# Mutating a Minibinder Against the Twitching Motility Protein PilT

The binder covered a mixed surface on the bacterial twitching motility protein PilT. Strands presented tyrosines, arginines and aliphatic side chains, and beside them a loop of hydrophobic and acidic residues ran into a short helix.

Target sequence: MAVARFRFYEELNDFLPVAQRKREIELRFEPPAPVRHLIEGLGVPHTEIEIILVNGESVGLERQIEDGDRVSVYPVFEALDVTPLLRLRPHPLRELLFLADAHLGKLARHLRMLGFDTLFFNDLGDRELAELAGRQRRILLSRDRALLMRGTISHGSLIRSTDPREQLRQVVQRFDLGHCLKPFSRCMECNELLRATDKTMVLKQLPPGVAERYDAFLQCSGCGKVFWKGSHYREMRRFIDDLVGQPRE

The binder was a helical protein of 92 residues.

Starting sequence: MSRAERTFRMRRHKAIKLGREAIRVLRDLRPDPHASAAEIRNMLGMAKRNLRALRKLLRENARFLTRADRAENREVAAELEGLFAQLEARIN

Co-folded model of the target and the binder:
């Protein structure tokens, strides 16, 4: 029986019971014990972690923990450059590519509307989701903590709310998306790129009254669906502008 | 607003967020009695590099700074310097 002491920083504490937050946690364990197993046993997915220090030394997920070790665990940071300390993965997260699990379809549509490449499938199981996220180096968005602990996934975010607007708030803030928005560049339905199209080319696809009210149209290169900046777009854009604190005219 | 000013605004926003992230990390590290000298040294080094980068950006773009920007810049820098001093005392 060995004892190690753990300290978790920043949002990693959200995975812990209230009594264990922002304090040293003594953990009894039987060696051999890789640090990843102990951290995930405490409820914190490796996909939320960027740096692990053992007795001050930055280590990888498979570092064997010994009696008396002191372990400090730090999350993915939105702006802080931690490249000199990276040991968990060969490269920091650089591309904002998402994969949303089965119950996050509305979130996926919102992220696509903001221009982010976001995959969503109604019928993929957990194994297939994990393999896809790992293979394409996507950030897995899920409400399932266990899915986020699968070894093939490098990065993920636990989605806590059931409200799609709050879900979007979490993701936008967590990944600092407000500075790289490309609204109306991706199809909300199929994730393919939108292209500008002449109103005359899409007239037959427009609901009554739309051709009279709007002049600029976009069409999905994959599914052919036509989009325009209507009231839904304006409402969502207003929500996001308020969220990221951008000035309004 | 010119292209140069828009570019500065985006870079400053990121640099200030970077500074505030460093502040949060160091504030949590400060009361931790079991943090090793090596851990403190690593996190201080990272935070200092980021503050230097912020100050360089601000010097090179001083013409774009508002009074509010300058106040925020001072607040972030002062908090970091205070934390640096406190944590450095623990490893020296």
């Amino acid at each position: 029986m060995a004892v190690a002491r753990f300290r978790f920083y920043e949002e990693l504490n959200d995975f812990l019971p209230v009594a264990q937050r922002k304090r040293e946690i003594e953990l009894r364990f039987e060696p051999p014990a890789p640090v990843r197993h102990l951290i995930e046993g405490l409820g914190v997915p490796h996909t939320e972690i960027e740096i692990i220090l053992v007795n001050g030394e930055s280590v990888g997920l498979e570092r064997q923990i010994e009696d008396g070790d002191r372990v400090s665990v730090y999350p993915v940071f939105e702006a802080l450059d931690v490249t000199p300390l990276l040991r968990l993965r060969p490269h920091p997260l650089r591309e904002l590519l998402f994969l949303a699990d089965a119950h996050l379809g509305k979130l996926a549509r919102h992220l696509r509307m903001l221009g982010f490449d976001t995959l969503f499938f109604n019928d993929l199981g957990d194994r297939e989701l994990a393999e896809l996220a790992g293979r394409q180096r996507r950030i897995l968005l899920s409400r399932d903590r266990a899915l986020l602990m699968r070894g093939t996934i490098s990065h993920g975010s636990l989605i806590r709310s059931t409200d799609p607007r709050e879900q979007l708030r979490q993701v936008v803030q967590r990944f600092d998306l407000g500075h790289c928005l490309k609204p109306f560049s991706r199809c909300m339905e199929c994730n393919e790129l939108l292209r500008a199209t002449d109103k005359t080319m899409v007239l037959k696809q427009l609901p009554p009254g739309v051709a009279e009210r709007y002049d600029a149209f976009l069409q999905c290169s994959g599914c052919g669906k036509v989009f325009w900046k209507g009231s839904h777009y304006r409402e969502m854009r207003r929500f996001i502008d308020d969220l990221v604190g951008q000035p309004r005219e | 607003m010119s292209r140069a000013e828009r570019t500065f605004r985006m870079r400053r926003h990121k640099a200030i967020k970077l500074g505030r992230e460093a502040i949060r990390v160091l504030r949590d590290l400060r009361p931790d009695p079991h943090a090793s000298a090596a851990e403190i040294r690593n996190m201080l080094g990272m935070a200092k590099r980021n503050l230097r980068a912020l100050r360089k950006l601000l010097r090179e773009n001083a013409r774009f700074l508002t009074r509010a920007d300058r106040a925020e810049n001072r607040e972030v820098a002062a908090e970091l310097e205070g934390l640096f001093a406190q944590l450095e005392a623990r490893i020296n």

The starting design had no reliably predicted position on PilT. Each step applied one or more mutations to the best design so far. All structures and effects described here came from a structural model, so they are plausible predictions that no experiment has checked.

## Step 1: N50->I

N50->I, in the binder's second helix, was predicted to diminish binding. It replaced a polar amide with a branched hydrocarbon, but neither version docked convincingly, so contacts could not explain the loss. N50 stayed.

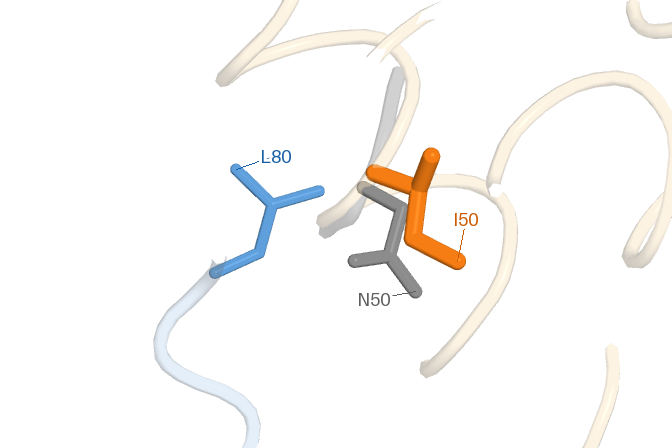
N50->I near target L80, with the old binder laid onto the new pose, the old side chain gray, the new one orange and target residues blue. Here and below, any dashes link polar atoms that lie close in one sampled model; some don't hold up in repeat predictions, and the text doesn't count them.

## Step 2: D32->A

With D32->A, in the loop after the first helix, predicted affinity was essentially unchanged. The alanine only grazed target R7, and a lone methyl group probably had little to offer there. The starting design remained the best so far.

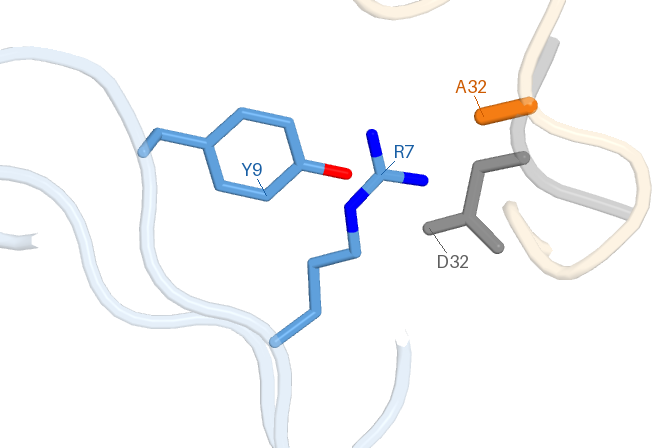
D32->A beside target R7 and Y9.

## Step 3: K17->L, D32->N and M46->V

Predicted affinity was lower when K17->L in the first helix, D32->N in the loop and M46->V in the second helix came together. The binder's placement was uncertain before and after, so no contact or single mutation could be blamed. The set was dropped.

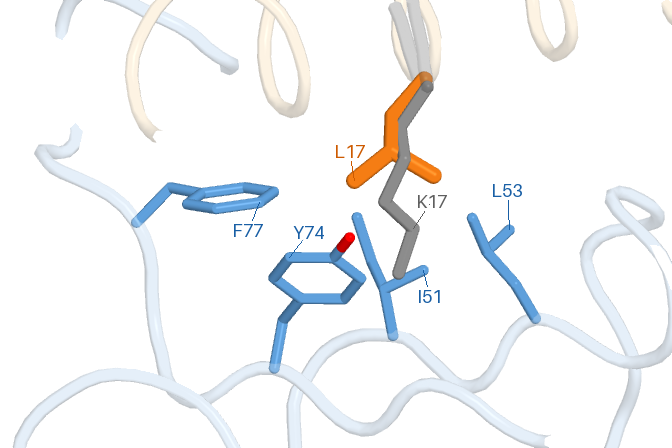
K17->L with target I51, L53, Y74 and F77, the old binder laid onto the new pose.

## Step 4: L18->G

L18->G, in the first helix, was predicted to boost binding greatly. The binder now took a well-defined position, with G18 just brushing target A79 and L80. Glycine usually destabilizes a helix, but it also lets another surface come very close. The leucine had probably been too bulky to fit against this target loop. The variant became the best design so far.

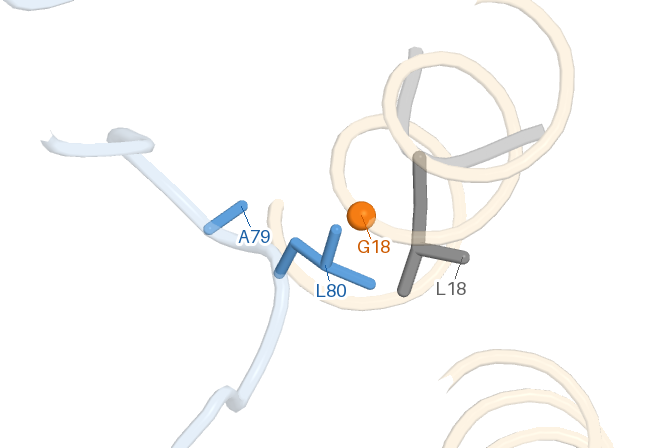
L18->G facing target A79 and L80.

## Step 5: M43->Q

M43->Q, in the second helix, left predicted affinity far lower. The methionine had rested against target Y74, whereas the glutamine variant had no dependable placement. The two side chains are similar in length, which suggested that the aromatic ring needed a nonpolar neighbor here. M43 was retained.

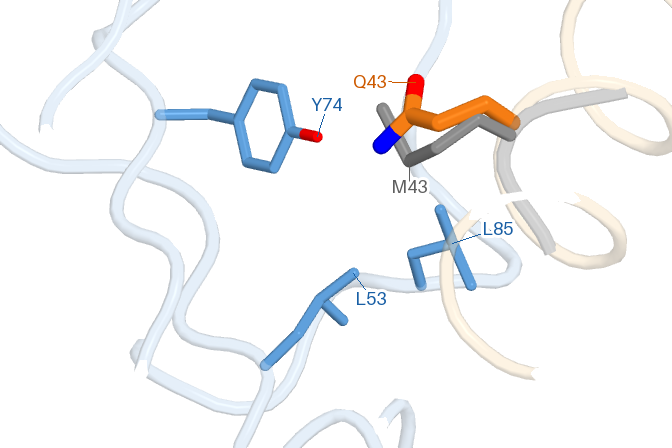
M43->Q among target L53, Y74 and L85, with the variant laid onto the earlier pose.

## Step 6: K17->N, G18->L and H34->D

Together, K17->N, G18->L and the loop mutation H34->D were predicted to diminish binding sharply. Binder K17 had lain against target E78 and A79 and formed a salt bridge with target D176, while binder H34 had touched target R70. The variant no longer docked clearly and was discarded. Restored bulk at position 18 was the obvious suspect after step 4, although the other mutations may have contributed.

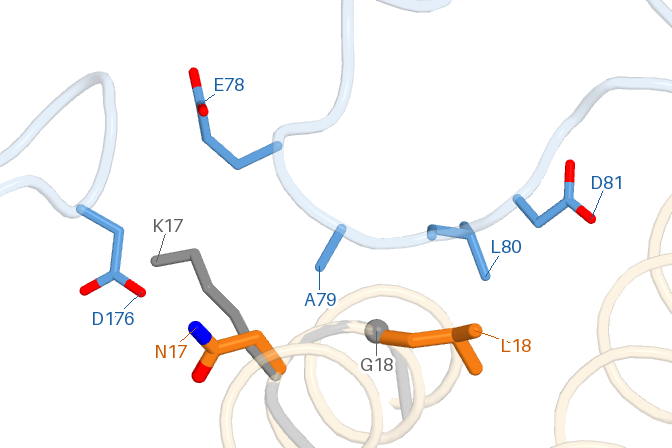
K17->N and G18->L near target E78, A79, L80 and D176, with the variant laid onto the earlier pose.

## Step 7: K14->R, R20->N and H34->D

The combination of K14->R, R20->N and H34->D made little difference to predicted affinity. In the first helix, R14 kept the lysine's contact with target A79, reached target H179 and hydrogen-bonded to the backbone of target E78. Position 20 had no lasting target contact in either form. Binder D34 still touched target R70 but placed its negative charge near target E24. Gains and losses may have cancelled, and nothing was carried forward.

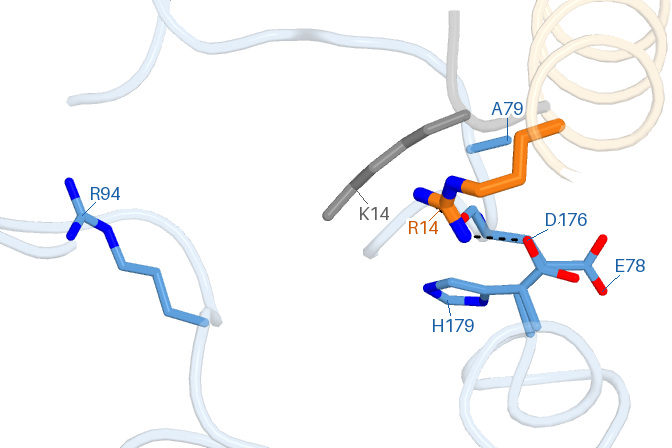
K14->R with target E78, A79, R94, D176 and H179.

## Step 8: D32->N

On its own, D32->N left predicted binding about level. The aspartate had formed salt bridges with target R7 and R70 and a hydrogen bond to target Y9. Neutral asparagine kept that hydrogen bond and leaned on R7, but the salt bridges disappeared, as did one between binder E39 and target R70. These charge pairs apparently added little net benefit, perhaps because water competed for them. The mutation was not adopted at this step.

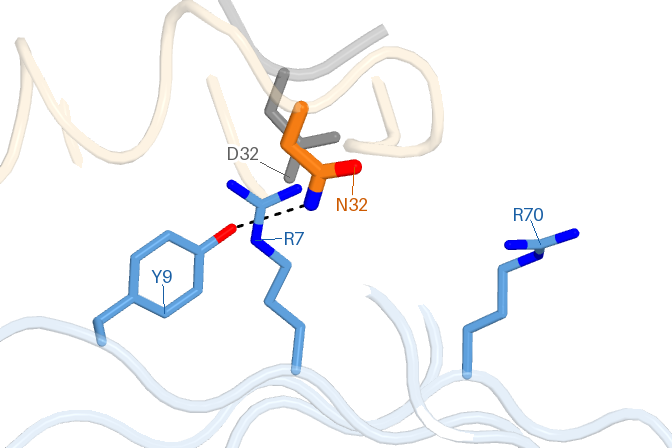
D32->N among target R7, Y9 and R70.

## Step 9: V25->M, D32->N and M46->V

Predicted affinity was higher with V25->M, D32->N and M46->V. In the first helix, V25 had touched only target F77. The longer methionine reached target Y74 as well, and its backbone hydrogen-bonded to target E10. Binder N32 behaved as in step 8, and V46 kept the old contacts with target L80, V82 and L85. Nearby, binder D28 gained a backbone hydrogen bond to target R7 and no longer held its charge close to target E10, although binder K17 now lay near the positive target R248.

Fuller packing against the aromatic pair was a plausible cause, but no variant isolated V25->M. All three mutations entered the best design so far.

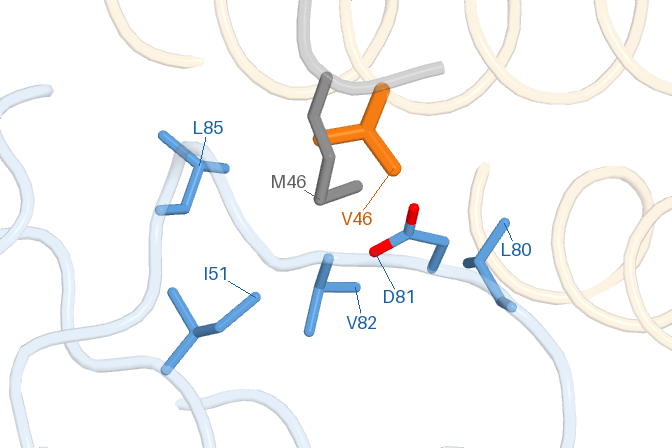
M46->V with target I51, L80, D81, V82 and L85.

## Step 10: R24->Y, M25->E and A38->T

A steep fall in predicted affinity followed R24->Y, M25->E and A38->T. Binder R24 had formed a salt bridge with target E10, M25 had covered target Y74 and F77, and A38 had sat against target G56. The variant could not be placed with confidence. Removing a charge pair, setting a carboxylate against aromatic rings and adding a branched side chain could each have hurt. None was kept.

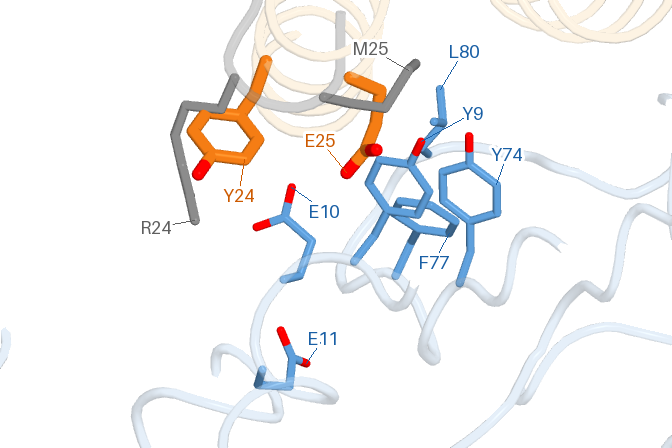
M25->E and R24->Y near target Y9, E10, Y74 and F77.

## Step 11: R9->L, L29->A and E72->F

R9->L, L29->A and E72->F were jointly predicted to diminish binding. Binder positions 9 and 72, in the first and third helices, had no persistent target contact before or after. Binder L29 had packed against target Y9, which alanine scarcely reached, and binder D28 lost its hydrogen bonds to target R7 and E10. The shortened side chain at 29 was the likeliest cause, though indirect effects of the other two remained possible. The variant was set aside.

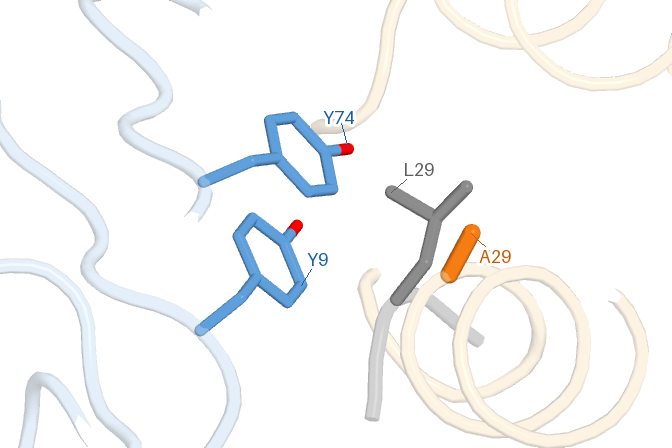
L29->A beside target Y9 and Y74.

## Step 12: A38->K

A38->K, in the second helix, had no appreciable effect on predicted binding. Lysine preserved the contact with target G56 and also touched target E57, without forming a salt bridge. The site seemed to accept a long side chain without rewarding it, and A38 stayed.

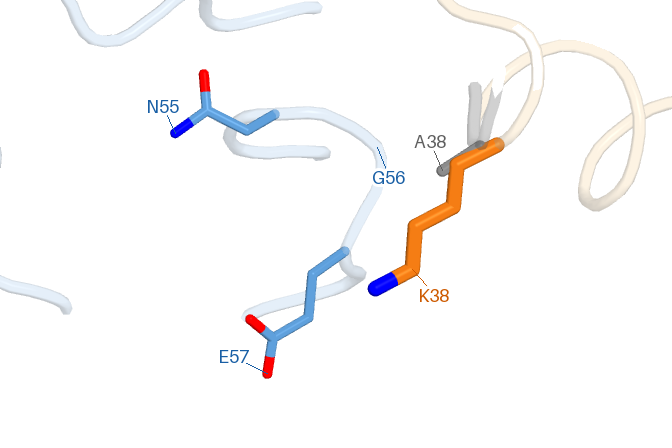
A38->K next to target N55, G56 and E57.

## Step 13: E39->T, R49->H and E72->K

Predicted affinity was much lower with E39->T, R49->H and E72->K. In the second helix, E39 had hydrogen-bonded to target S72 and Y74. Threonine still touched target L53 but bonded to the backbone of target G56 instead. At binder position 49, a salt bridge with target D81 gave way to a hydrogen bond, while binder position 72 stayed out of the interface. Either altered polar contact could have mattered, and the set was rejected.

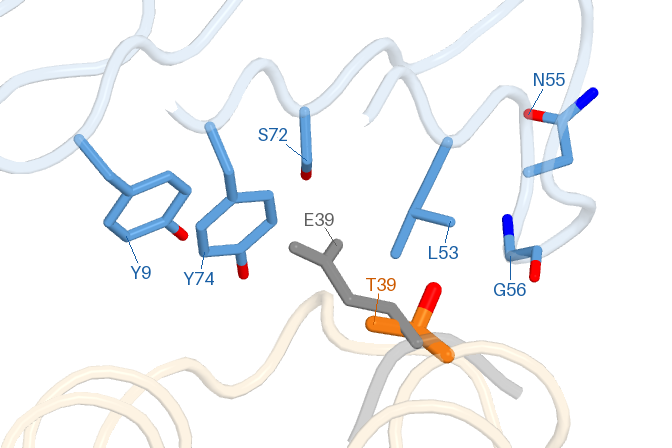
E39->T among target L53, G56, S72 and Y74.

## Step 14: E39->D

The single mutation E39->D was predicted to diminish binding. Aspartate kept the charge, the contact with target L53 and the hydrogen bond to target S72, but traded the bond to target Y74 for one to the backbone of target G56. Binder D28 also lost its backbone bond to target R7. Both shorter replacements at 39 had thus missed Y74, suggesting that reach mattered. E39 was retained.

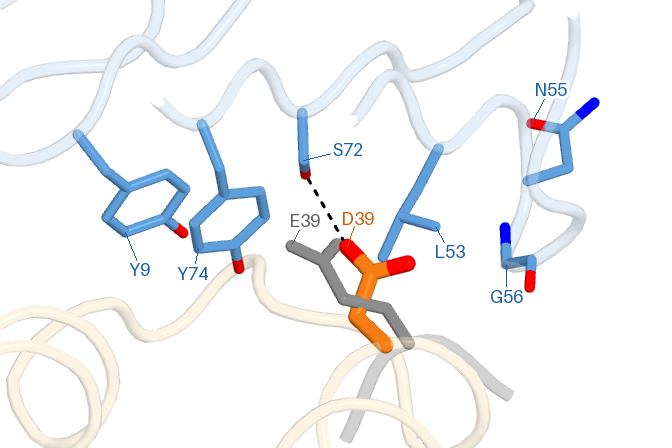
E39->D among target L53, G56, S72 and Y74.

## Step 15: R24->P, L29->Y and E72->L

R24->P, L29->Y and E72->L were predicted to diminish binding severely. The binder shifted on the target. P24 touched target Y9 in place of arginine's salt bridge with target E10, Y29 lay against target L85, and binder D28 and N32 lost hydrogen bonds. Binder position 72 again made no stable contact. Proline may have distorted the first helix, or tyrosine may have been too large for the leucine's place. The variant was dropped.

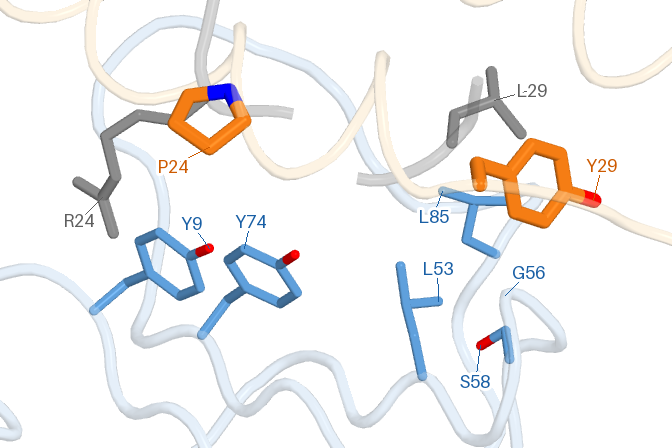
L29->Y and R24->P with target Y9, L53, Y74 and L85, the old binder laid onto the new pose.

## What PilT Wants from a Binder

The best design overall came from step 9 and carried L18->G, V25->M, D32->N and M46->V. Its predicted affinity was far higher than that of the start, and its interface was modelled with confidence.

Final sequence: MSRAERTFRMRRHKAIKGGREAIRMLRDLRPNPHASAAEIRNMLGVAKRNLRALRKLLRENARFLTRADRAENREVAAELEGLFAQLEARIN

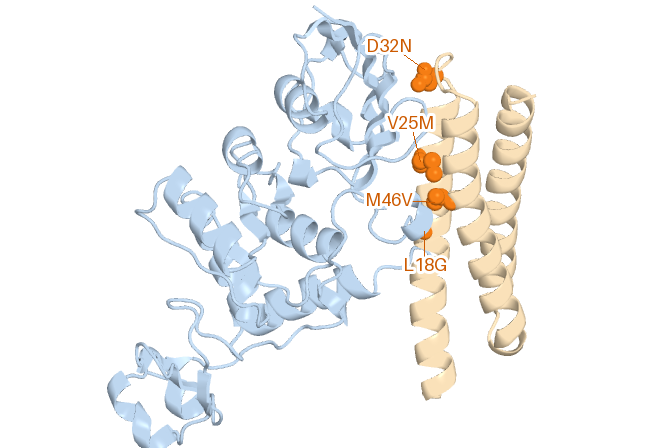
The whole final complex, with the target pale blue, the binder pale orange and side chains that differ from the start as orange spheres.

The binder's first two helices and their connecting loop carried the interface. The predictions favored glycine over leucine at binder position 18, opposite target A79 and L80. They also favored a design with nonpolar side chains over the target's hydrophobic residues: M25 on target Y74 and F77, L29 on target Y9, M43 on target Y74 and L85, and V46 on target L80, V82 and L85.

Around these, the favored polar side chains were long: glutamate at binder position 39 to reach target S72 and Y74 and, on the weaker evidence of combined mutations, arginines at 24 and 49 to pair with target E10 and D81. Binder position 32 accepted aspartate or asparagine, and 38 accepted alanine or lysine. The predictions argued against bulk at 18, a polar residue at 43 and a shorter one at 39. More tentatively, they disfavored proline at 24, negative charge at 25 and a marked change of size at 29.